# Side-chain swaps in a nanobody designed against UPF0102 protein GX095_06610

The target was UPF0102 protein GX095_06610 from Eubacteriales, or possibly one domain of it.

Target sequence: MPHSPADGILAERKAAEYLEQKGYRILGKNVNYPRIGELDIVCEDRGTIVFVEVRYRKDKELGDPLESITKPKMRKLIKAASMYLAGNRLEDMPARFDVVSVTDLGIGHIENAFYGDFI

Starting nanobody, numbered sequentially along the chain: QVQLQESGGGLVQAGGSLRLSCAASGNTYGIIYMGWYRQAPGKERELVAGITFFGGTKYADSVKGRFTISRDNAKNTVYLQMNSLKPEDTAVYYCAVDTSSASSDVDDIDYWGQGTQVTVSS

This is the structural model for those sequences.
């Protein structure tokens, strides 16, 4: 049985540390919009708001992260992101969606893993 | 509920320009997709241009290079700048909103405006 909650907390902590070391500024973690979705990490990179989906990969596979995110999940993330930006008066800021994959052997990071347009 | 208020339609000579505006009110928090559609008599309603909260745009081939869509996310308002107008552009233009996704498909639109007439005389 996977240790999903504990594994998720650890993976998100590792991802946040990675992003900070890369120079991103963490703005929020686990931002929840009930019945809509949850944003794992929200950060800023040089004036761009970055919504980071954290993936834990126990099998050490760092393949295409976009193939493992379903269209329904992307739609939830896009909606949650729009609510975050509107609620924080960041509507006019550039934004993007990144994926960080965490494995026992390392971290994979895909910038612009998907776009908030026409999914 | 979302209410849409269109403005800016009218009569214009071929080659002229019009700017349409559509303001969304009501439950407008984080509207993902706004778009302009048009319907000429006897024809199906068709996409003219769409824009997402994040700035992605889509245009019908027949209007590329002539029309520009833009939006003001803080005001929940979408604009359509229509240049080099042709008689074939004559139609009722409808503002459209999809609150939950970025689909431009007519069947996926949650809310429609009442429409504004654009008539282009030759």
């Amino acid at each position: 049985m996977p240790h999903s909650p504990a594994d998720g907390i650890l993976a998100e902590r590792k991802a946040a540390e990675y992003l900070e070391q890369k120079g991103y500024r963490i703005l929020g973690k686990n931002v929840n919009y009930p019945r809509i979705g949850e944003l794992d990490i929200v950060c800023e990179d040089r004036g761009t708001i970055v919504f980071v989906e954290v993936r834990y990969r126990k099998d050490k596979e760092l393949g295409d992260p976009l193939e493992s995110i379903t269209k329904p999940k992307m739609r939830k993330l896009i909606k949650a992101a729009s609510m975050y930006l509107a609620g924080n008066r960041l509507e006019d800021m550039p934004a993007r969606f990144d994926v960080v994959s965490v494995t026992d052997l390392g971290i994979g990071h895909i910038e612009n893993a998907f776009y908030g347009d026409f999914i | 509920q979302v209410q849409l208020q269109e403005s800016g339609g009218g009569l214009v000579q071929a080659g002229g320009s019009l700017r349409l505006s559509c303001a969304a009110s009501g439950n407008t928090y984080g509207i993902i997709y706004m778009g302009w559609y048009r319907q000429a008599p006897g024809k199906e309603r068709e996409l003219v241009a769409g824009i997402t909260f994040f700035g992605g745009t889509k245009y019908a081939d027949s209007v590329k290079g002539r029309f520009t869509i833009s939006r003001d996310n803080a005001k929940n308002t979408v604009y359509l700048q229509m240049n080099s107008l042709k008689p074939e552009d004559t139609a009722v233009y409808y503002c459209a909103v999809d609150t939950s996704s970025a689909s431009s498909d007519v069947d996926d639109i949650d809310y429609w405006g009442q429409g504004t007439q654009v008539t282009v005389s030759s």

Every structure and binding outcome below was computed, and none was measured.

## Candidate 1

The p.Thr52Ile variant was predicted to lose affinity for the target. In the starting design, Thr52 of the binder's CDR2 rested against the target's loop residues Asp117 and Phe118. With isoleucine, no reliable binding pose emerged. The swap replaced a hydroxyl with a larger hydrocarbon group, which may have fitted poorly beside that loop. The starting design remained the current lead.

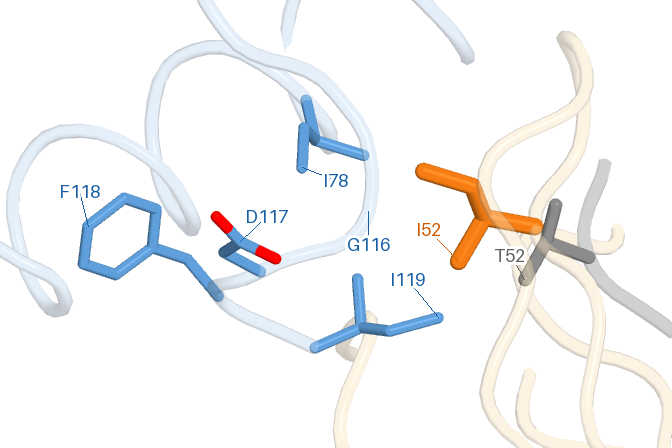
Close-up of p.Thr52Ile near target residues Gly116 to Ile119, with the old side chain in gray, the new one in orange and the target's residues in blue. Each close-up shows one of several predicted models, with close polar atoms joined by dashes; a bond that most other predictions lack is treated as absent in the text.

## Candidate 2

In terms of predicted binding, p.Phe53Leu/p.Phe54Val/p.Ser101Gly was a large step backward. The binder's Phe53 had lain against target Ser82, Leu85 and Glu91. Its neighbor Phe54 reached Ile78, Ala81, Ser82 and Leu85 on the target helix, the strand residues Ala95 and Phe97, and Gly116. Ser101 in CDR3 only grazed target Arg75. The variant could not be placed with confidence, plausibly because two rings had left a largely hydrophobic surface, although the swaps could not be judged separately.

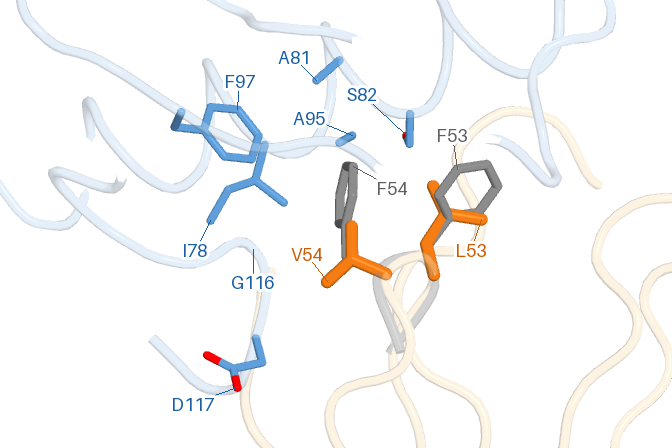
p.Phe53Leu and p.Phe54Val overlaid on the earlier pose, near target Ile78, Ala81, Ser82, Ala95 and Phe97.

## Candidate 3

After p.Tyr29Phe/p.Gly30Tyr/p.Ala102Leu, the binder was expected to bind more loosely. In CDR1, Tyr29 had lain across target Met83, Ala86 and Gly87, hydrogen bonding to the backbone of Met83 and Gly87 and, through its own backbone, to Lys79. The backbone of Gly30 bonded to target Lys79 and Ser82, while Ala102 in CDR3 touched target Phe118. The variant's pose was uncertain. Added bulk at either small residue could have caused crowding.

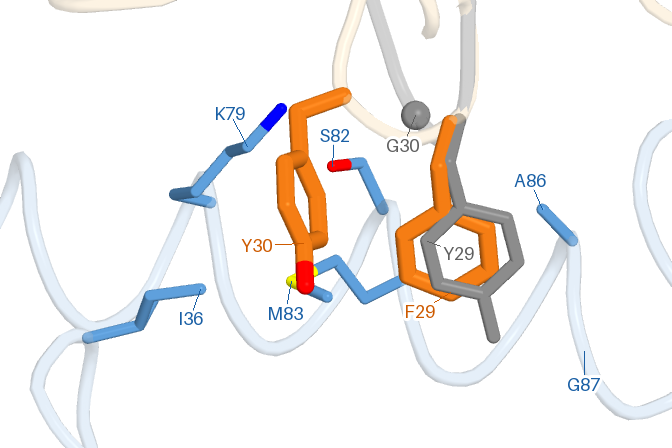
p.Tyr29Phe and p.Gly30Tyr overlaid on the earlier pose, near target Lys79, Ser82, Met83, Ala86 and Gly87.

## Candidate 4

The swap p.Lys58Ala seemed to hurt predicted binding. Lys58 in the binder's CDR2 had packed against target Phe118, and the alanine variant gave no dependable model of the complex. Lysine can lay its flexible carbon chain along an aromatic ring, and a lone methyl group probably could not reach that far.

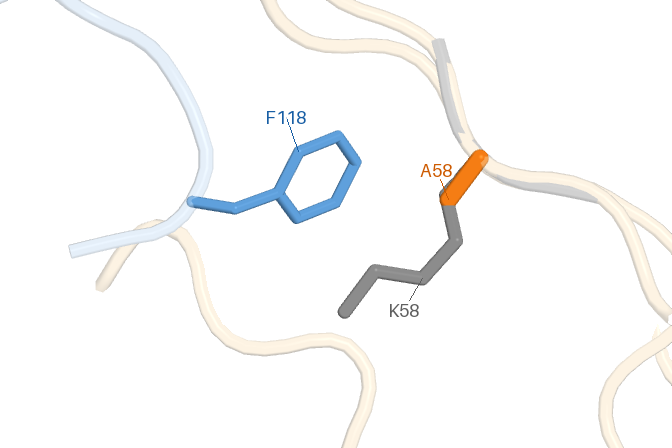
p.Lys58Ala overlaid on the earlier pose, beside target Phe118.

## Candidate 5

The p.Ala102Met variant was predicted to have lower affinity than the current lead. The binder's Ala102 had contacted target Phe118, whereas methionine left the binding mode unsettled. Sulfur and aromatic rings often pair well, but this position may have lacked room for a long side chain.

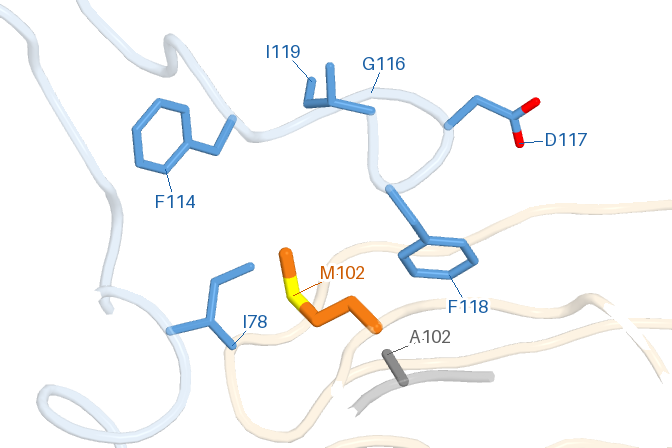
Close-up of p.Ala102Met near target Ile78, Phe114, Asp117, Phe118 and Ile119.

## Candidate 6

For modelled binding, p.Phe54Val was a step backward. The binder's Phe54 had bridged the target helix and the strand residues Ala95 and Phe97, and no convincing pose formed without it. Valine is also hydrophobic, but was probably too short to span that pocket. One swap from candidate 2 was thus unfavorable alone, though less so than the full combination.

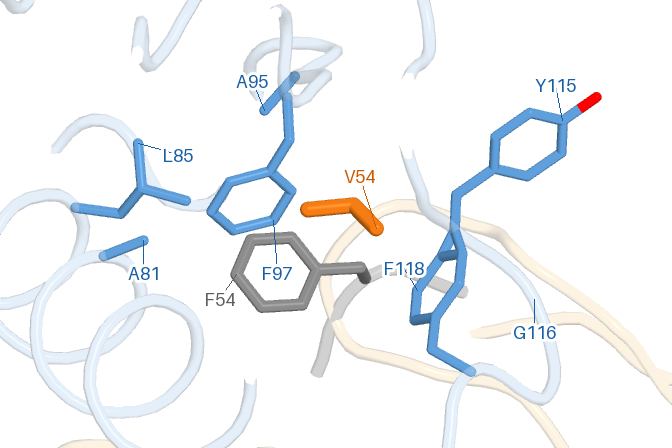
Close-up of p.Phe54Val near target Ala81, Leu85, Ala95, Phe97 and Gly116.

## Candidate 7

With p.Thr52Lys, looser binding was predicted. Binder Thr52 had sat against target Asp117 and Phe118, and the lysine variant could not be positioned reliably, despite offering a positive charge near an aspartate. Together with the isoleucine result, this suggested that the site preferred threonine's compact, hydroxyl-bearing side chain.

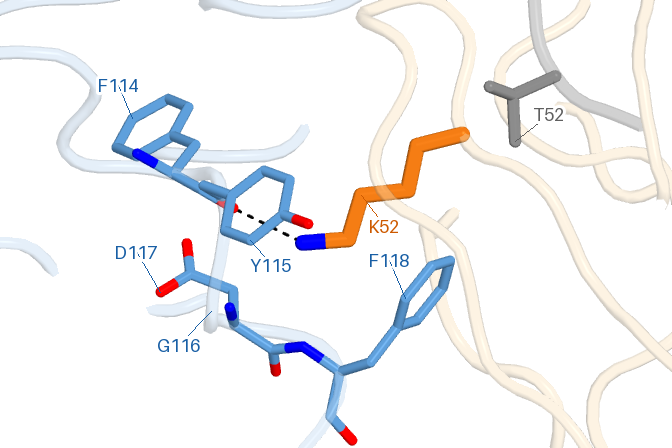
Close-up of p.Thr52Lys beside target residues Phe114 to Phe118.

## Candidate 8

On its own, p.Tyr29Phe seemed not to matter for predicted binding. The binder's Phe29 kept the packing on target Met83, Ala86 and Gly87 and the backbone bond to Lys79. Only the hydrogen bonds to the backbone of Met83 and Gly87 disappeared, so the tyrosine hydroxyl appeared dispensable. This pointed toward the other two swaps as the likelier source of candidate 3's decline. The current lead kept its tyrosine.

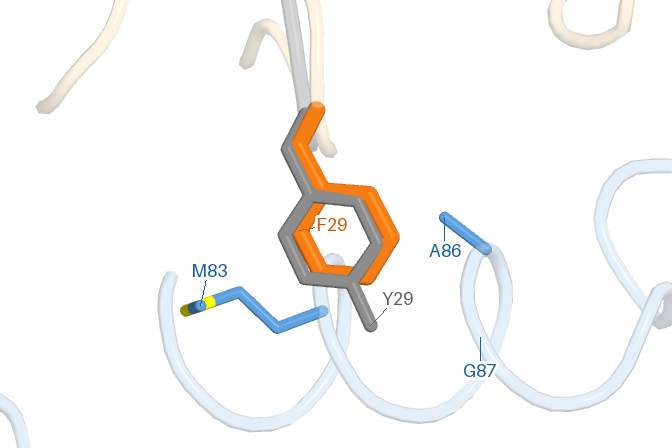
Close-up of p.Tyr29Phe beside target Met83, Ala86 and Gly87.

## Candidate 9

The p.Lys58Tyr variant was predicted to lose much of its affinity. Tyrosine might in principle have stacked on target Phe118, where the binder's Lys58 had rested, but no trustworthy pose resulted. Since alanine had also fared poorly, the position may have depended on lysine's combination of reach, flexibility and charge.

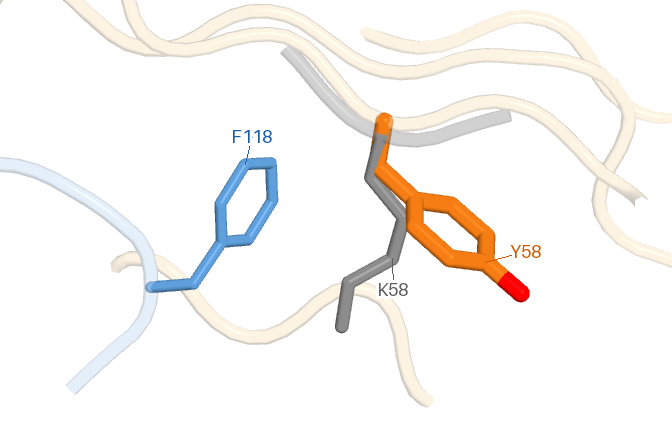
p.Lys58Tyr overlaid on the earlier pose, beside target Phe118.

## Candidate 10

In terms of computed binding, p.Ala102Pro was an improvement. Alanine at this CDR3 position had touched only target Phe118, whereas proline met Asp117, Phe118 and Ile119. Its compact ring apparently added contact surface without projecting as far as methionine, and it may also have stiffened the binder's loop. This variant became the current lead.

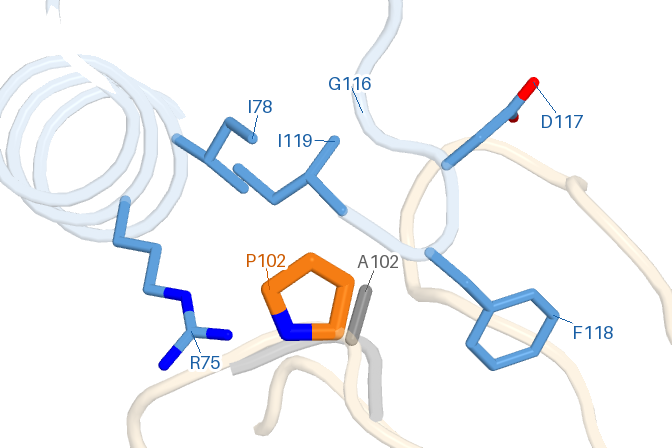
Close-up of p.Ala102Pro near target Arg75, Ile78, Asp117, Phe118 and Ile119.

## Candidate 11

After p.Ile32Thr/p.Tyr33Ala/p.Thr52Leu, the binder was expected to bind far more loosely. Its Ile32 had leaned on target Ile78 and Lys79, its Tyr33 on Phe118, and its Thr52 on Asp117 and Phe118. No credible complex was obtained. The swaps made a hydrophobic contact polar, removed a ring and enlarged position 52 again, and any of these could have contributed.

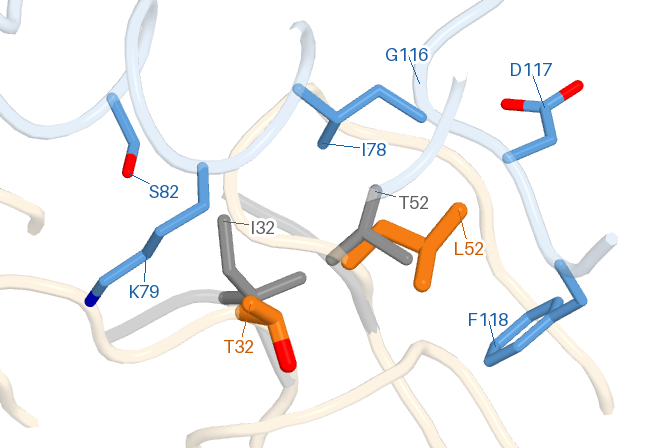
p.Ile32Thr and p.Thr52Leu overlaid on the earlier pose, near target Ile78, Lys79, Asp117 and Phe118.

## Candidate 12

The combination p.Tyr29Trp/p.Thr57Ile/p.Ser101Gly seemed to help predicted binding. In the current lead, the binder's Tyr29 had retained just its backbone bond to target Lys79. Trp29 kept that bond, packed against the target's own Tyr33 and Met83, and hydrogen bonded to the Met83 backbone. Binder position 57 only brushed target Phe118, both before and after. Gly101 gave up serine's contact with target Arg75, and binder Thr52 lost touch with Asp117.

The broad indole ring, with its hydrogen-bond donor, was the most plausible source of the gain, but it was not tested alone. All three swaps were carried forward in the current lead.

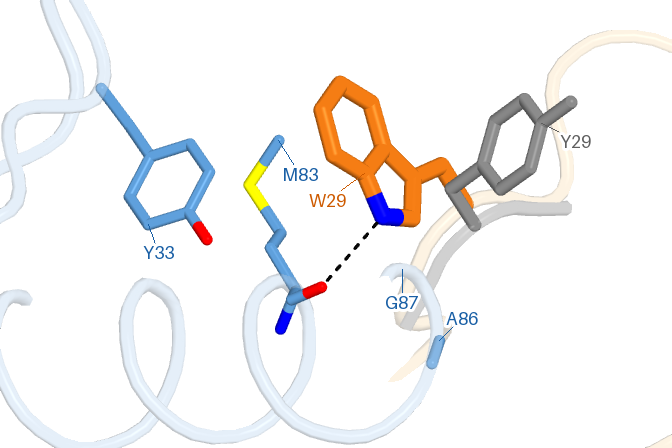
Close-up of p.Tyr29Trp near target Tyr33, Met83, Ala86 and Gly87.

## Candidate 13

The p.Tyr33Leu variant was predicted to lose affinity sharply. The binder's Tyr33, in CDR1, had packed against target Phe118, and leucine yielded no well-defined pose. Hydrophobic character alone was apparently insufficient, suggesting a need for the flat ring, its hydroxyl or both.

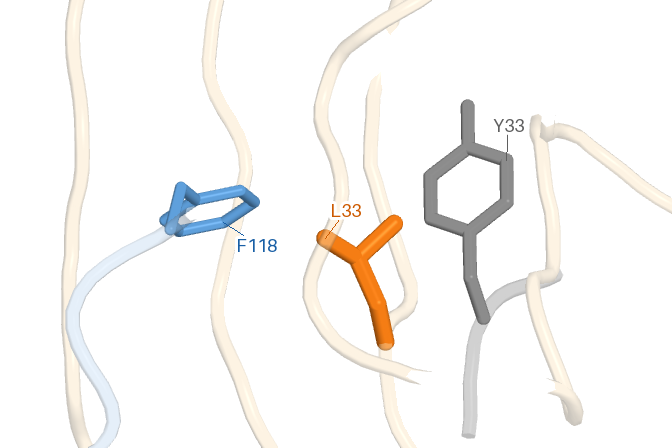
Close-up of the binder's p.Tyr33Leu beside target Phe118.

## Candidate 14

For predicted binding, p.Gly55Asn/p.Gly56Gln/p.Ser103Tyr was a major setback. In the binder's CDR2, Gly55 had skimmed target Asp117 and Gly56 had bonded to it through the backbone. Ser103 in CDR3 made only marginal contact with target Phe118. The variant's placement was unresolved. Glycines permit tight turns and close backbone approach, which side chains may have obstructed, although the bulky Tyr103 could also have been responsible.

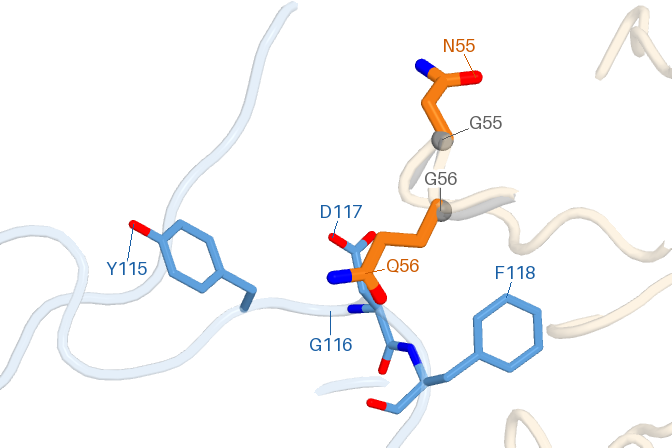
p.Gly55Asn and p.Gly56Gln overlaid on the earlier pose, beside target residues Tyr115 to Phe118.

## Candidate 15

After p.Phe54Ala/p.Ile57Met/p.Pro102Leu, much weaker binding was expected. The binder's Phe54 had filled the pocket between target helix and strand, Ile57 had been peripheral to target Phe118, and Pro102 had met target Asp117, Phe118 and Ile119. No reliable pose remained. Shrinking position 54 and lengthening position 102 each resembled an earlier unfavorable single swap, but their shares of this loss were unknown.

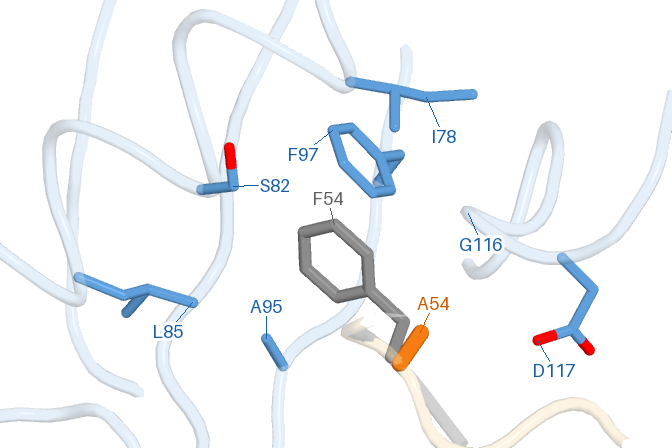
p.Phe54Ala overlaid on the earlier pose, near target Ile78, Ser82, Leu85, Ala95 and Phe97.

## Candidate 16

The set p.Phe53Leu/p.Phe54Arg/p.Gly56Pro seemed to hurt predicted binding severely. Binder Phe53 had covered target Ser82 and Leu85, Phe54 had occupied its pocket, and the Gly56 backbone had bonded to target Asp117. The complex could not be modelled with confidence. Arginine brought a charge to a mostly nonpolar site, and proline lacks a backbone NH and restricts turn geometry. Either might have been disruptive, as might the loss of the Phe53 ring.

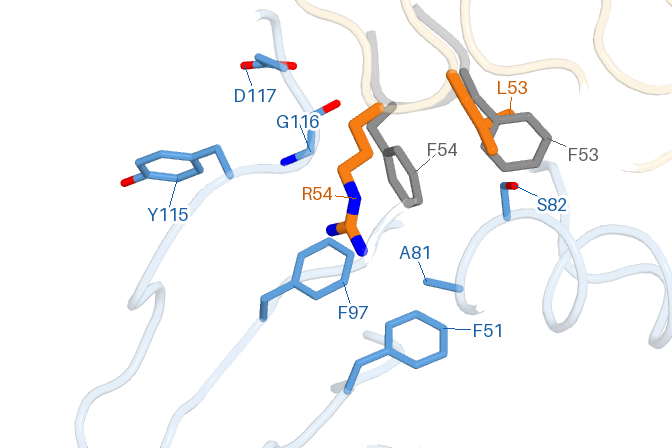
p.Phe53Leu and p.Phe54Arg overlaid on the earlier pose, near target Ala81, Ser82, Phe97 and Gly116.

## Candidate 17

The p.Ile32Val variant was predicted to gain affinity. Valine in the binder's CDR1 contacted target Ile78 and Lys79 just as isoleucine had, and binder Thr52 regained its contact with target Asp117. Removing one carbon while staying hydrophobic may have let the binder settle more snugly, though the unchanged local contacts did not explain the gain. The swap was kept in the current lead.

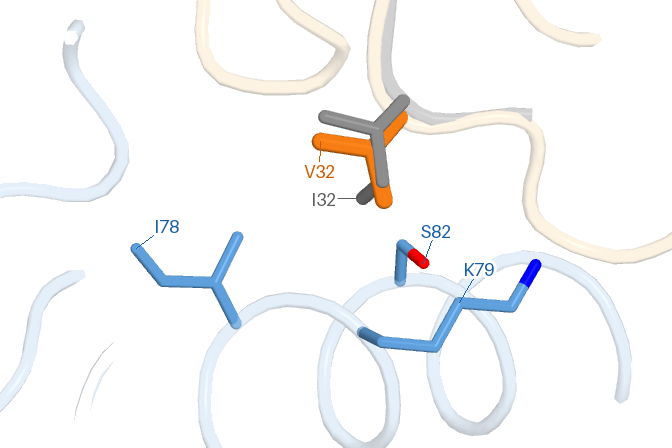
Close-up of p.Ile32Val near target Ile78, Lys79 and Ser82.

## Candidate 18

In terms of modelled binding, p.Pro102His was a large step backward. Binder Pro102 had by now nestled against target Ile78, Asp117 and Ile119, whereas histidine held no consistent contact. The pose shifted, and binder Thr52 lost both its hydrogen bond to the target's Gly116 backbone and its packing on Asp117. As with methionine, a larger side chain probably did not fit, and proline's rigidity was lost too.

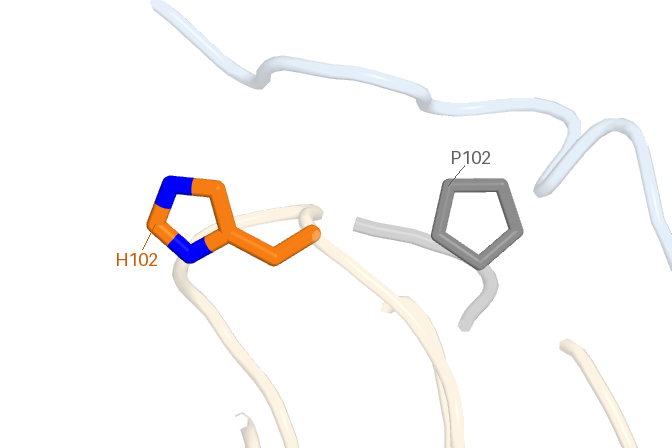
Close-up of p.Pro102His, with the earlier binder overlaid on the variant's pose.

## The resulting design

Candidate 17 was the best overall, carrying p.Tyr29Trp/p.Ile32Val/p.Thr57Ile/p.Ser101Gly/p.Ala102Pro. Its predicted binding was far better than that of the starting nanobody, and its interface was modelled with confidence.

Final sequence: QVQLQESGGGLVQAGGSLRLSCAASGNTWGIVYMGWYRQAPGKERELVAGITFFGGIKYADSVKGRFTISRDNAKNTVYLQMNSLKPEDTAVYYCAVDTSGPSSDVDDIDYWGQGTQVTVSS

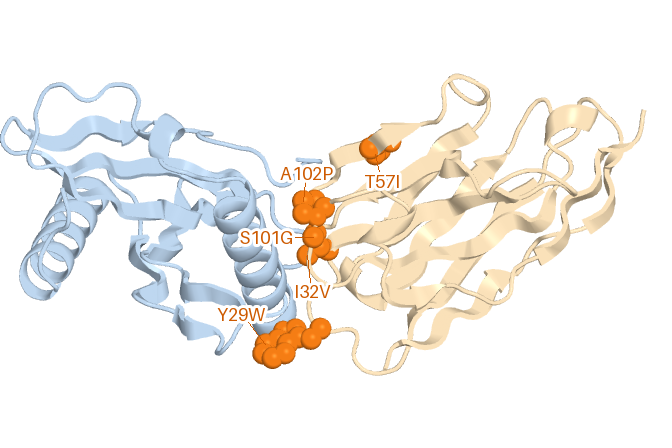
The whole final complex, with the target in pale blue, the binder in pale orange and the side chains that differ from the start as orange spheres.

## What the predictions favored for this target

Along the target helix, the predictions favored a large aromatic residue at binder position 54, in the pocket formed by Ile78, Ala81, Leu85, Ala95 and Phe97. Phe53 lay alongside, though it was never changed alone. Position 29 accepted aromatic rings near target Met83, with tryptophan part of an improved combination. Valine was preferred to isoleucine at position 32, and the backbones of binder residues 29, 30 and 99 bonded to target Lys79.

At the target loop from Gly116 to Ile119, the predictions favored the binder's aromatic Tyr33 and flexible Lys58 against Phe118, a small hydroxyl-bearing Thr52, and a compact, rigid Pro102.

The swaps to avoid, by these predictions, were those that shrank Phe54, removed the ring of binder Tyr33, replaced Lys58 with a short or aromatic residue, or put larger side chains at positions 52 and 102. Keeping glycine at binder positions 30, 55 and 56 also appeared prudent, although those residues were changed only in combinations.